Target: hydrogenase maturation protease, from Bacteria (the sequence may be one domain of it)

Target sequence: MKKRVREGKIVILGVGNLLLGDEGVGVHLIQKLREMEIGEGIELVDGGTSLLDFIPQREDVSKLIIVDAIKLGGKPGTTYKICVDSSLLKGAKGMTSLHQLGVVETLAIAQKMGKLPPTIIIGIEPKEIGYGLKLSSEVERKMGKMVNLILGEVKDKRN

Starting binder, a minibinder and the first current lead: MKKKKKRRKKSREIKKEIRGFFKKIMKQVKDPEVRERGEKIFEEQKPKLAEIVARNAKGGFAGVIPSPEFQQFMQNFLKEVIRLLYRMKR

A model of the two together, with the target as the first chain:
Amino acid sequence: MKKRVREGKIVILGVGNLLLGDEGVGVHLIQKLREMEIGEGIELVDGGTSLLDFIPQREDVSKLIIVDAIKLGGKPGTTYKICVDSSLLKGAKGMTSLHQLGVVETLAIAQKMGKLPPTIIIGIEPKEIGYGLKLSSEVERKMGKMVNLILGEVKDKRN
Amino acid sequence: MKKKKKRRKKSREIKKEIRGFFKKIMKQVKDPEVRERGEKIFEEQKPKLAEIVARNAKGGFAGVIPSPEFQQFMQNFLKEVIRLLYRMKR
């Protein structure tokens, strides 16, 4: 019987545009996590607006957690966990349920180019996308919940 | 000749608009120490910004903002601002 063992690094990749309010939330979360003690074997990556360049192609990565603003039609501040599977990466199915095509399209390209580790997206519904550094109050109030969701995925892997 | 002179005047006007844009963003930073340090960083990078504006001045303010050079400049700058913001919240 195989025991689950801790292997490889977990990469937490924040995606966003800091000029565009809530679209910067993934980068805000990376910086917030950097000021916390989050354990060994975790790599925090600020992908900014160039996600493809930061998706790990390394064999030592056992899990990829992407953190992003995701517009799925919920109320602003609604949080999501999306498990990335082959159906999602094919892109044509369920387009009406996922309108954030850039992240999914980028992951599909990365999978064609090489290894994509087991990947999840932890998202939050944005309210404001106009110019500004500030997160909306709806998103700001959920920063703690987003941290807990992210760390929950890290602890699950470690167990 | 006309093209070059018009471009220099347009570049100065664009720099004024970008300074206003920067100040509007920094007003959202309520911590006065973070705001002050962010403004100092911005002033230190003004020569680099001036070069970016000169290279992307075609199309005015609307042409500079979406340009890859300006976007990368602002992302790098705002990364420094939020690093200060989250460090000082500890």

All structures and effects described here are computed by a prediction model, not measured, and real binding may differ.

## Mutant 1: Gln75 to Thr and Arg83 to Tyr

This mutant carries two mutations on the binder's helix 4, Gln75 to Thr and Arg83 to Tyr. Together they are predicted to be strongly damaging, so the current lead stays as it is. In the lead, Gln75 hydrogen-bonds to the target's Asn17 and, through its side chain, to the backbone of the target's Leu18. Arg83 lies against the target's Gln31. The model does not settle on a reliable placement for the mutant, so its new contacts are unknown. One likely factor is that threonine is shorter than glutamine and may not reach the same partners, but the share owed to Tyr83 cannot be separated.

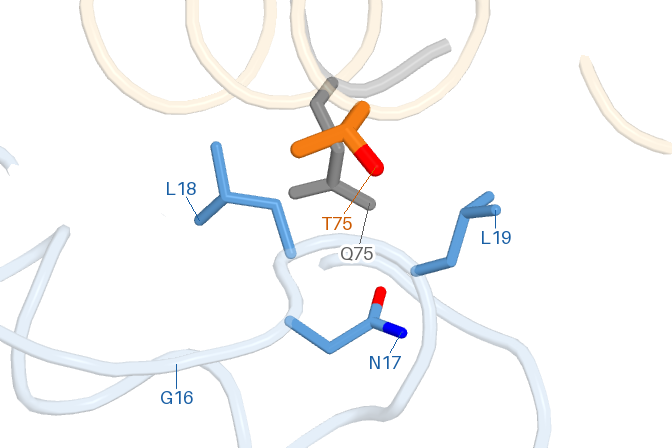
Gln75 to Thr, laid onto the earlier design's pose, with the old side chain in gray, the new one in orange and the target's Gly16, Asn17, Leu18 and Leu19 in blue. Here and below, any dashes link polar atoms that lie close in one sampled model; only those that persist from model to model count as bonds in the text.

## Mutant 2: Phe21 to Trp and Lys79 to Leu

Here Phe21 on helix 1 becomes Trp, and Lys79 on helix 4 becomes Leu. The pair scores far below the current lead, which is kept. Phe21 rests on the target's Leu19 and Tyr131, while Lys79 touches the target's Leu18 and forms a salt bridge with its Asp46. No dependable pose emerges for the mutant. Leucine has no charge, so it cannot pair with Asp46, and that loss probably contributes. Whether the larger Trp21 also hurts is left open by this pairing.

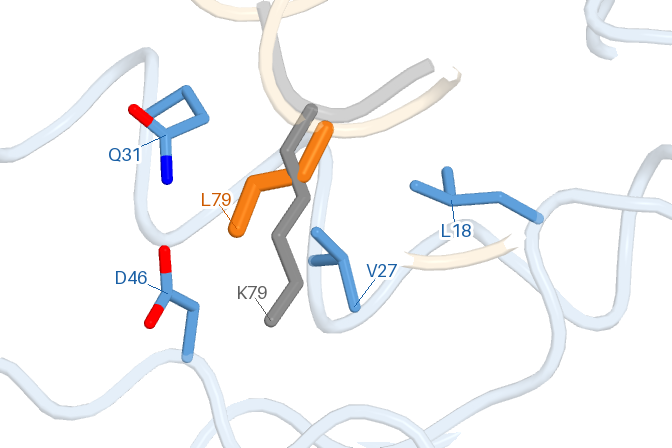
Lys79 to Leu, shown with the target's Leu18, Val27, Gln31 and Asp46.

## Mutant 3: Gln71 to Ser and Lys89 to Leu

Both mutations fall on helix 4: Gln71 to Ser near its start and Lys89 to Leu near its end. In silico, the mutant underperforms the current lead by a wide margin and is dropped. The contacts offer little explanation. In the lead, Gln71 only grazes the target's Asn17 and Leu19, and Lys89 has an equally slight contact with the target's Glu140. The mutant's own placement is too uncertain to read. Lys89 is at least opposite in charge to Glu140, an attraction that leucine cannot offer, but this seems a thin reason for so large a drop.

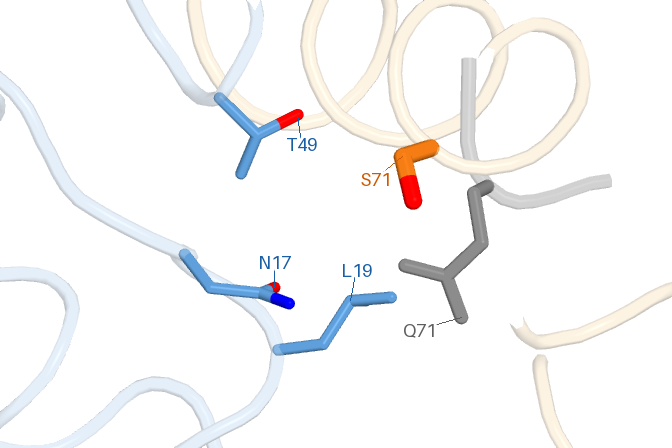
Gln71 to Ser, shown with the target's Asn17, Leu19 and Thr49.

## Mutant 4: Tyr86 to Arg and Arg87 to Tyr

Two neighbors near the end of helix 4 change, Tyr86 to Arg and Arg87 to Tyr. The result is computed to be highly unfavorable, and the current lead does not change. Tyr86 hydrogen-bonds to the target's His28 and lies along His28, Gln31 and Lys32. Arg87 sits against the target's Glu35. The model gives no trustworthy position for either new side chain. A plausible reason is charge: Arg86 would bring a positive group toward Lys32, while Tyr87 would remove one from beside Glu35.

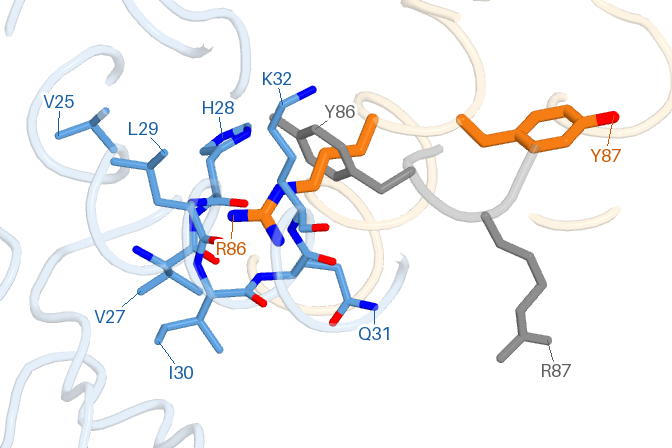
Tyr86 to Arg and Arg87 to Tyr, laid onto the earlier design's pose, with target residues including His28, Gln31 and Lys32.

## Mutant 5: Gln28 to Glu and Ile65 to Leu

Gln28 on helix 1 becomes Glu, and Ile65 on helix 3 becomes Leu. This mutant is predicted to bind better than the current lead, so both mutations are carried forward. The listed contacts stay the same. Residue 28 still touches the target's Gly132 and Lys134, and its side chain still hydrogen-bonds to the backbone of Leu133 and Lys134. Residue 65 still rests on the target's Tyr131. The negative charge of Glu28 may suit the positive Lys134 better than neutral glutamine does, though the gain belongs to the pair and cannot be divided between them.

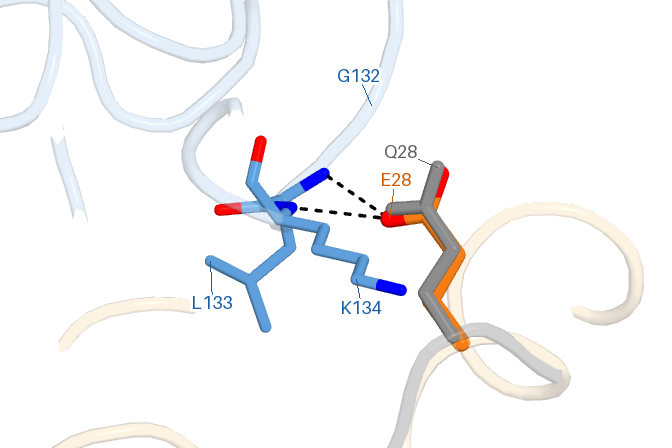
Gln28 to Glu, shown with the target's Gly132, Leu133 and Lys134.

## Mutant 6: Phe21 to Trp and Arg87 to Asn

Phe21 to Trp returns, this time beside Arg87 to Asn on helix 4. The combination is predicted to be very damaging, and the current lead remains. Before the change, Phe21 covers the target's Leu19 and Tyr131, and Arg87 lies against the target's Glu35. Afterwards, the model has no firm placement to show. Asparagine is shorter than arginine and carries no charge, so a favorable attraction toward Glu35 is probably lost. Trp21 keeps an aromatic ring but is bulkier, and it may fit poorly where phenylalanine sits.

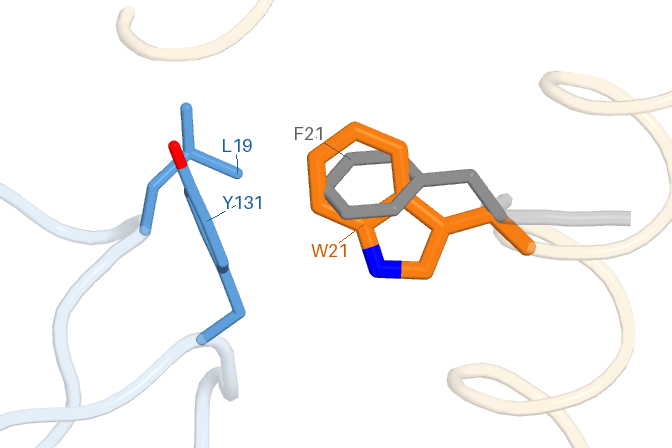
Phe21 to Trp, laid onto the earlier design's pose, with the target's Leu19 and Tyr131.

## Mutant 7: Leu65 to Tyr and Gln72 to Lys

Leu65 on helix 3 becomes Tyr, and Gln72 on helix 4 becomes Lys. Far from improving matters, the mutant scores well below the current lead and is set aside. Leu65 rests on the target's Tyr131, whereas Gln72 has only a faint contact with the target's Thr49. The mutant's pose is not reliable enough to describe. Tyrosine is larger and more polar than leucine, so it may be harder to accommodate against Tyr131. The part played by Lys72 is unclear.

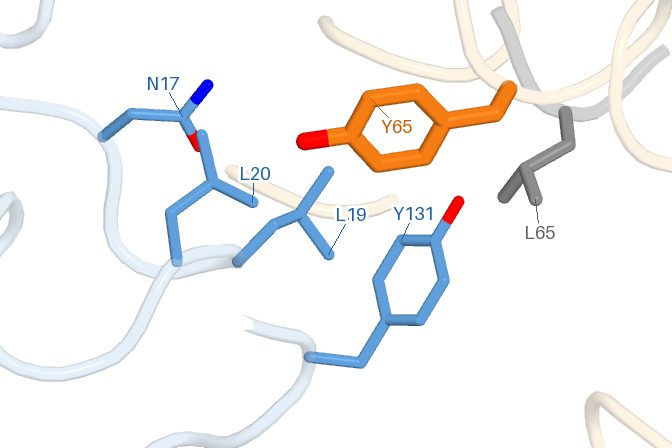
Leu65 to Tyr, shown with the target's Asn17, Leu19, Leu20 and Tyr131.

## Mutant 8: Phe21 to Leu and Leu78 to Asp

This mutant joins Phe21 to Leu on helix 1 with Leu78 to Asp on helix 4. It is computed to be severely unfavorable, leaving the current lead in place. Leu78 sits among the target's Leu18, Leu19 and Leu133, and Phe21 touches Leu19 and Tyr131. No credible pose is returned for the replacements. Aspartate puts a charge where the surroundings are greasy leucines, which is a likely source of much of the harm. Leu21 also gives up the aromatic ring, but its separate effect is not visible here.

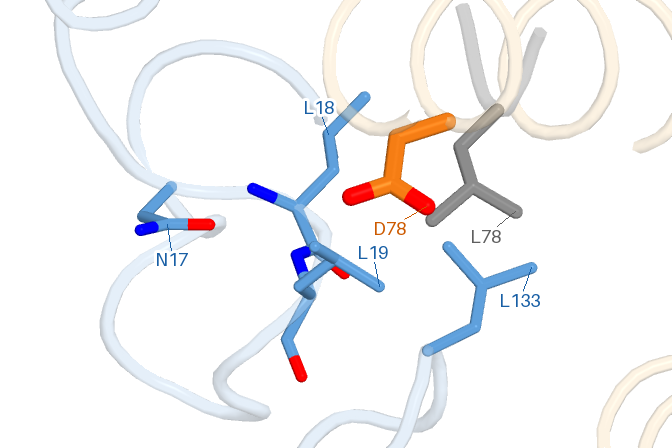
Leu78 to Asp, laid onto the earlier design's pose, with the target's Asn17, Leu18, Leu19 and Leu133.

## Mutant 9: Ile25 to Met and Gln75 to Arg

Ile25 on helix 1 becomes Met, and Gln75 on helix 4 becomes Arg. The mutant is predicted to bind much worse, so neither mutation is kept. This time the new contacts can be read. Met25 gains ground: Ile25 only brushes the target's Leu19 and Leu133, while Met25 lies against Leu19, Gly132 and Leu133. Arg75, however, gives up the hydrogen bonds to Asn17 and to the backbone of Leu18, and touches only Leu19. The lost polar contacts probably outweigh the added greasy ones.

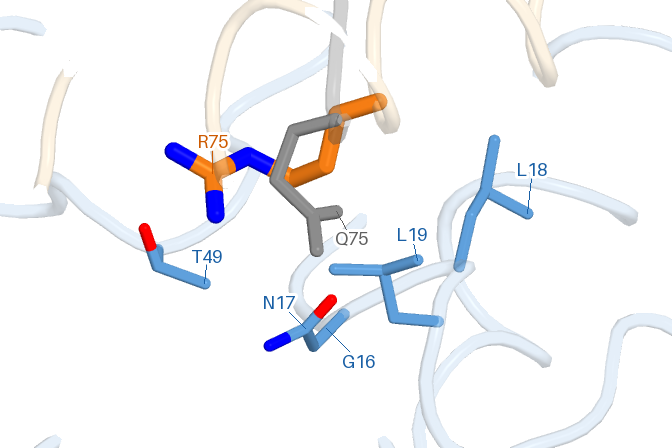
Gln75 to Arg, shown with the target's Gly16, Asn17, Leu18, Leu19 and Thr49.

## Mutant 10: Phe21 to Ile and Tyr86 to Met

Phe21 on helix 1 changes to Ile and Tyr86 on helix 4 to Met, removing an aromatic ring at each site. In silico this underperforms badly, and the current lead holds. Phe21 lies on the target's Leu19 and Tyr131. Tyr86 hydrogen-bonds to the target's His28 and also touches Gln31 and Lys32. The model cannot place the mutant with confidence. Methionine has no hydroxyl group with which to replace tyrosine's hydrogen bond, which may explain part of the drop.

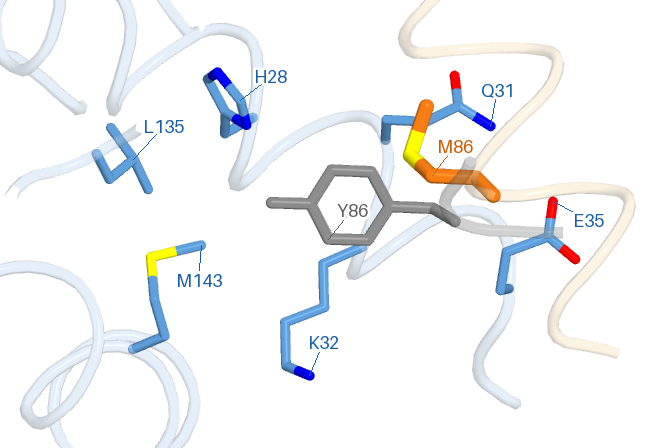
Tyr86 to Met, laid onto the earlier design's pose, with target residues including His28, Gln31, Lys32 and Glu35.

## Mutant 11: Leu65 to Val and Lys79 to Val

Leu65 on helix 3 and Lys79 on helix 4 both become Val. The mutant scores below the current lead, a clear loss though not an extreme one, and the lead is retained. Val65 still rests on the target's Tyr131. Val79 still touches Leu18 but loses both its contact and its salt bridge with Asp46. Nearby, the binder's Gln75 trades its contacts with Asn17 for a hydrogen bond to the backbone of Gly16, and Ile25 gains contact with Gly132. The missing charge pair at Asp46 is the likeliest reason for the decline.

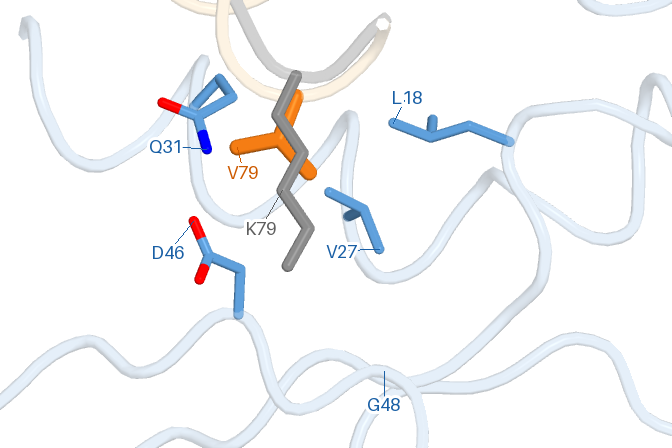
Lys79 to Val, shown with the target's Leu18, Val27, Gln31, Asp46 and Gly48.

## Mutant 12: Ile25 to Leu and Leu78 to Ile

Two greasy residues are exchanged for close relatives: Ile25 to Leu on helix 1 and Leu78 to Ile on helix 4. Even so, the mutant is predicted to be highly damaging, and the current lead stands. Ile25 has only slight contact with the target's Leu19 and Leu133, while Leu78 sits firmly against Leu18, Leu19 and Leu133. The new placement is not dependable. Leucine and isoleucine are alike in size and polarity but differ in shape, so fit may matter here. The contacts alone do not account for such a large effect.

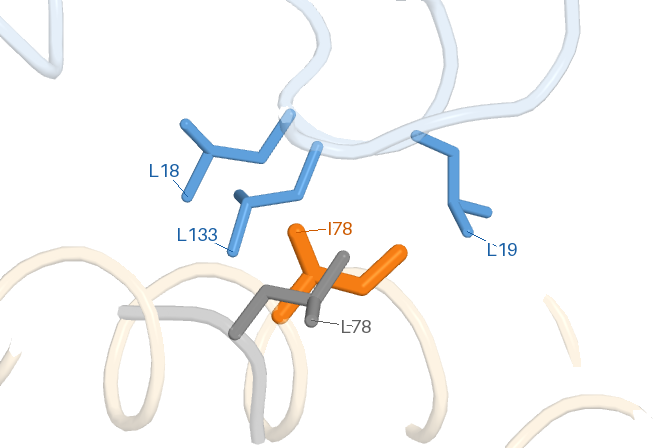
Leu78 to Ile, laid onto the earlier design's pose, with the target's Leu18, Leu19 and Leu133.

## Mutant 13: Gln75 to Phe and Arg83 to Thr

On helix 4, Gln75 becomes Phe and Arg83 becomes Thr. The pair falls far short of the current lead in the computation and is discarded. Gln75 hydrogen-bonds to the target's Asn17 and to the backbone of Leu18. Arg83 touches Gln31 but also sits near the target's Arg34, which has the same charge. No clear pose is available for the mutant. Phenylalanine's side chain cannot form ordinary hydrogen bonds like those of glutamine, a probable cost. Easing the charge clash at Arg34 does not visibly rescue the design.

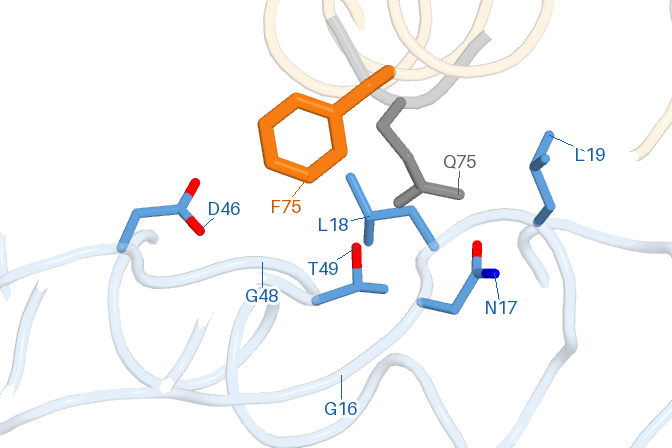
Gln75 to Phe, shown with target residues including Gly16, Asn17, Leu18 and Leu19.

## Mutant 14: Phe21 to Met and Arg83 to Ser

Phe21 on helix 1 becomes Met, and Arg83 on helix 4 becomes Ser. This is predicted to bind worse than the current lead, by a plain rather than a drastic margin, so the lead is unchanged. Met21 keeps its contact with the target's Tyr131 but loses Leu19. Ser83 hardly reaches Gln31, though it no longer places a like charge near Arg34. The binder's Ile25 gains contact with Leu133. Methionine is flexible and greasy but lacks a ring, which may make it a partial substitute for phenylalanine.

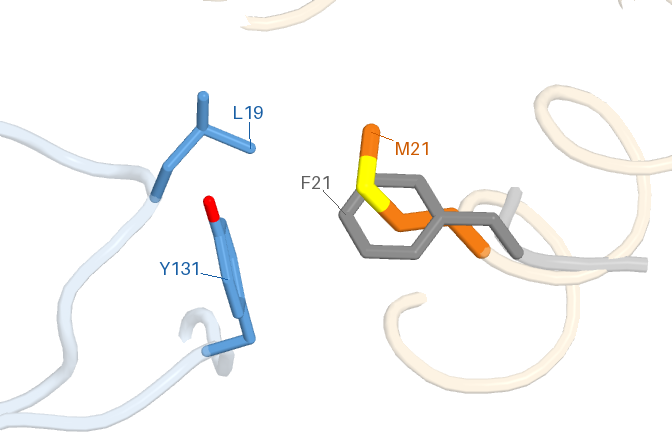
Phe21 to Met, shown with the target's Leu19 and Tyr131.

## Mutant 15: Phe21 to Trp and Glu28 to Thr

Both mutations are on helix 1: Phe21 to Trp and Glu28 to Thr. The mutant is computed to be strongly unfavorable, and the current lead survives. Glu28 touches the target's Gly132 and Lys134 and hydrogen-bonds through its side chain to the backbone of Leu133 and Lys134. Phe21 covers Leu19 and Tyr131. The model offers no secure pose to compare. Threonine is shorter than glutamate and has no negative charge to set beside Lys134, so it probably serves this loop less well, but Trp21 may share the blame.

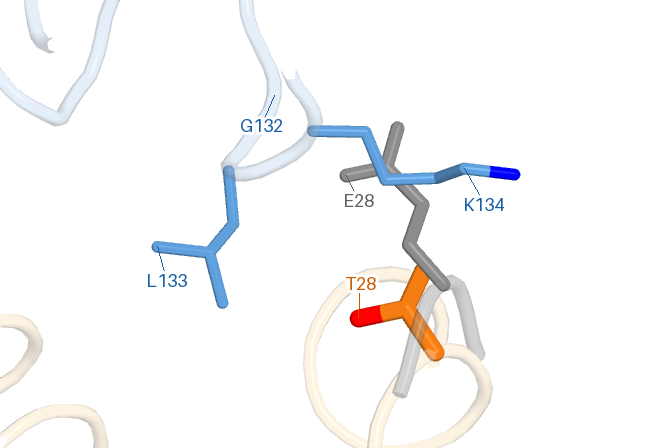
Glu28 to Thr, shown with the target's Gly132, Leu133 and Lys134.

## Mutant 16: Gln75 to Asn and Tyr86 to Glu

Gln75 becomes Asn and Tyr86 becomes Glu, both on helix 4. Predicted binding is much worse, and the current lead is kept. Gln75 bonds to the target's Asn17 and to the backbone of Leu18, while Tyr86 bonds to His28 and lies along Gln31 and Lys32. Neither replacement has a placement worth interpreting. Asparagine carries the same polar group as glutamine on a shorter side chain, so reach may be the problem at position 75. Glu86 could in principle attract Lys32, yet it lacks tyrosine's ring, and no benefit shows.

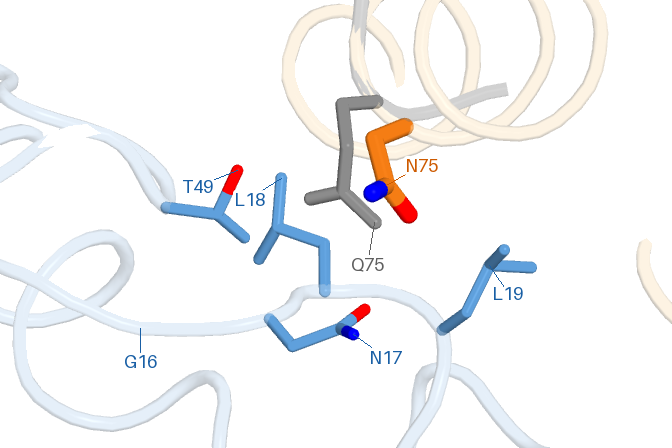
Gln75 to Asn, laid onto the earlier design's pose, with the target's Gly16, Asn17, Leu18, Leu19 and Thr49.

## Mutant 17: Gln75 to Met and Ile82 to Thr

Helix 4 changes at two places, Gln75 to Met and Ile82 to Thr. The mutant is predicted to be severely damaging, so the current lead is not replaced. Met75 still touches the target's Asn17 and Leu18 but makes no hydrogen bonds. Ile82 lies against Leu18, Val27, His28, Gln31 and Leu133, and Thr82 keeps only Gln31. Arg83 also loses Gln31, while Arg90 gains a hydrogen bond to the backbone of Glu35. The smaller, more polar threonine probably leaves the greasy pocket underfilled, adding to the loss at position 75.

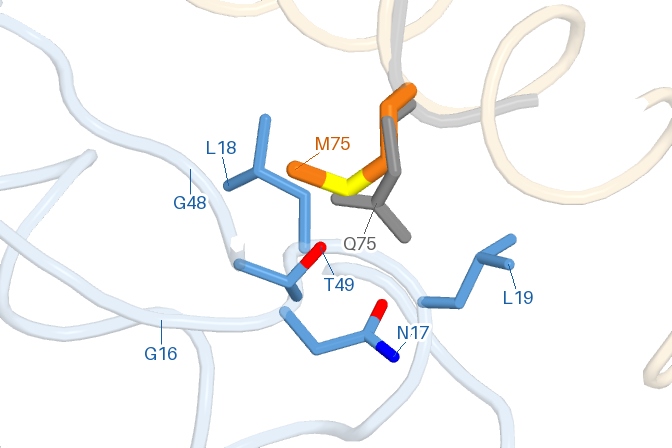
Gln75 to Met, shown with target residues including Gly16, Asn17, Leu18 and Leu19.

## Mutant 18: Lys48 to Glu and Lys79 to Arg

Lys48 on helix 2 becomes Glu, and Lys79 on helix 4 becomes Arg. The mutant outperforms the current lead in silico, and both mutations are carried forward. Residue 48 has no lasting contact with the target before or after. Arg79 keeps what Lys79 had: contact with the target's Leu18 and Asp46, and the salt bridge with Asp46. Arginine preserves the positive charge that Asp46 favors, but the listed contacts do not show where the gain comes from, and the two mutations are not tested apart.

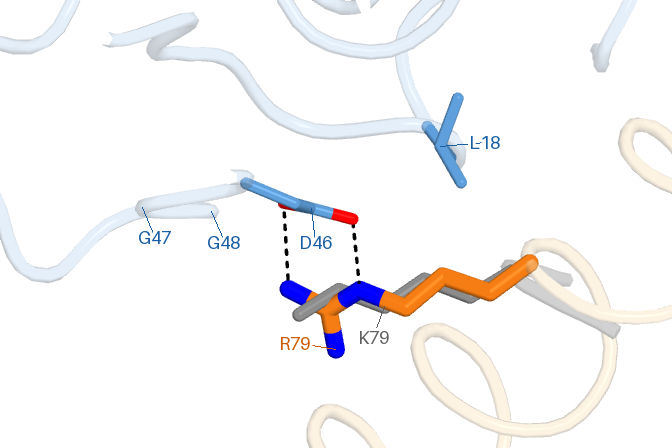
Lys79 to Arg, shown with the target's Leu18, Asp46, Gly47 and Gly48.

## The final design

The overall best is the last mutant, which carries Gln28 to Glu, Lys48 to Glu, Ile65 to Leu and Lys79 to Arg. It scores far above the starting design, and its interface is modelled with confidence.

Final binder: MKKKKKRRKKSREIKKEIRGFFKKIMKEVKDPEVRERGEKIFEEQKPELAEIVARNAKGGFAGVLPSPEFQQFMQNFLREVIRLLYRMKR

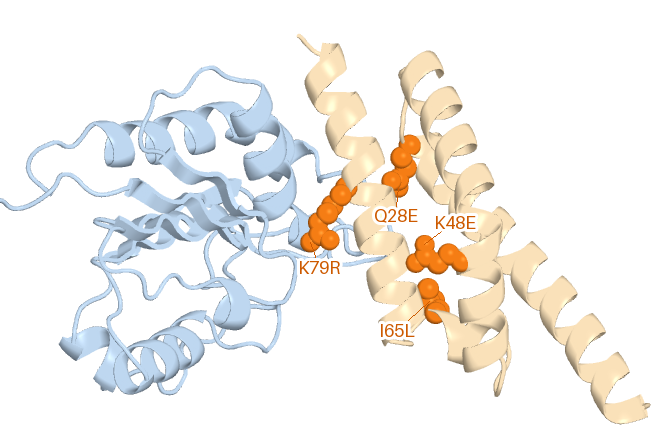
The whole final complex, with the target in pale blue, the binder in pale orange and the side chains that differ from the start as orange spheres.

## What this target wants from a binder

The predictions favor a binder whose helix 4 carries most of the interface, supported by helices 1 and 3. Nearly every mutation is tested with a partner, so these lessons are leanings, not isolated effects.

Position 75 favors glutamine, which bonds to Asn17 and the backbone of Leu18. Every mutant that replaces it, with a shorter, greasy, aromatic or charged residue, scores far lower. Position 79 favors a positive charge for Asp46: lysine and arginine both serve, while leucine and valine appear in losing mutants. Position 86 favors tyrosine, facing His28, Gln31 and Lys32, and mutants with arginine, methionine or glutamate there all do much worse.

The greasy center needs greasy side chains. Leucine at 78 and isoleucine at 82 meet the target's leucines, and polar or charged replacements are best avoided; even isoleucine at 78 appears in a poor mutant. Phenylalanine at 21 suits Leu19 and Tyr131 better than any alternative tried, with methionine in the mildest of the losses. At 65, leucine sits in the better designs, while valine and tyrosine do not.

Position 28 favors a side chain that can reach the backbone of Leu133 and Lys134. Glutamate is in the final design, and glutamine makes the same contacts. Near Glu35, the positive charge of Arg87 looks worth keeping. Positions 25, 71, 72, 83 and 89 are harder to judge, because their contacts are slight or their partners' mutations cloud the picture.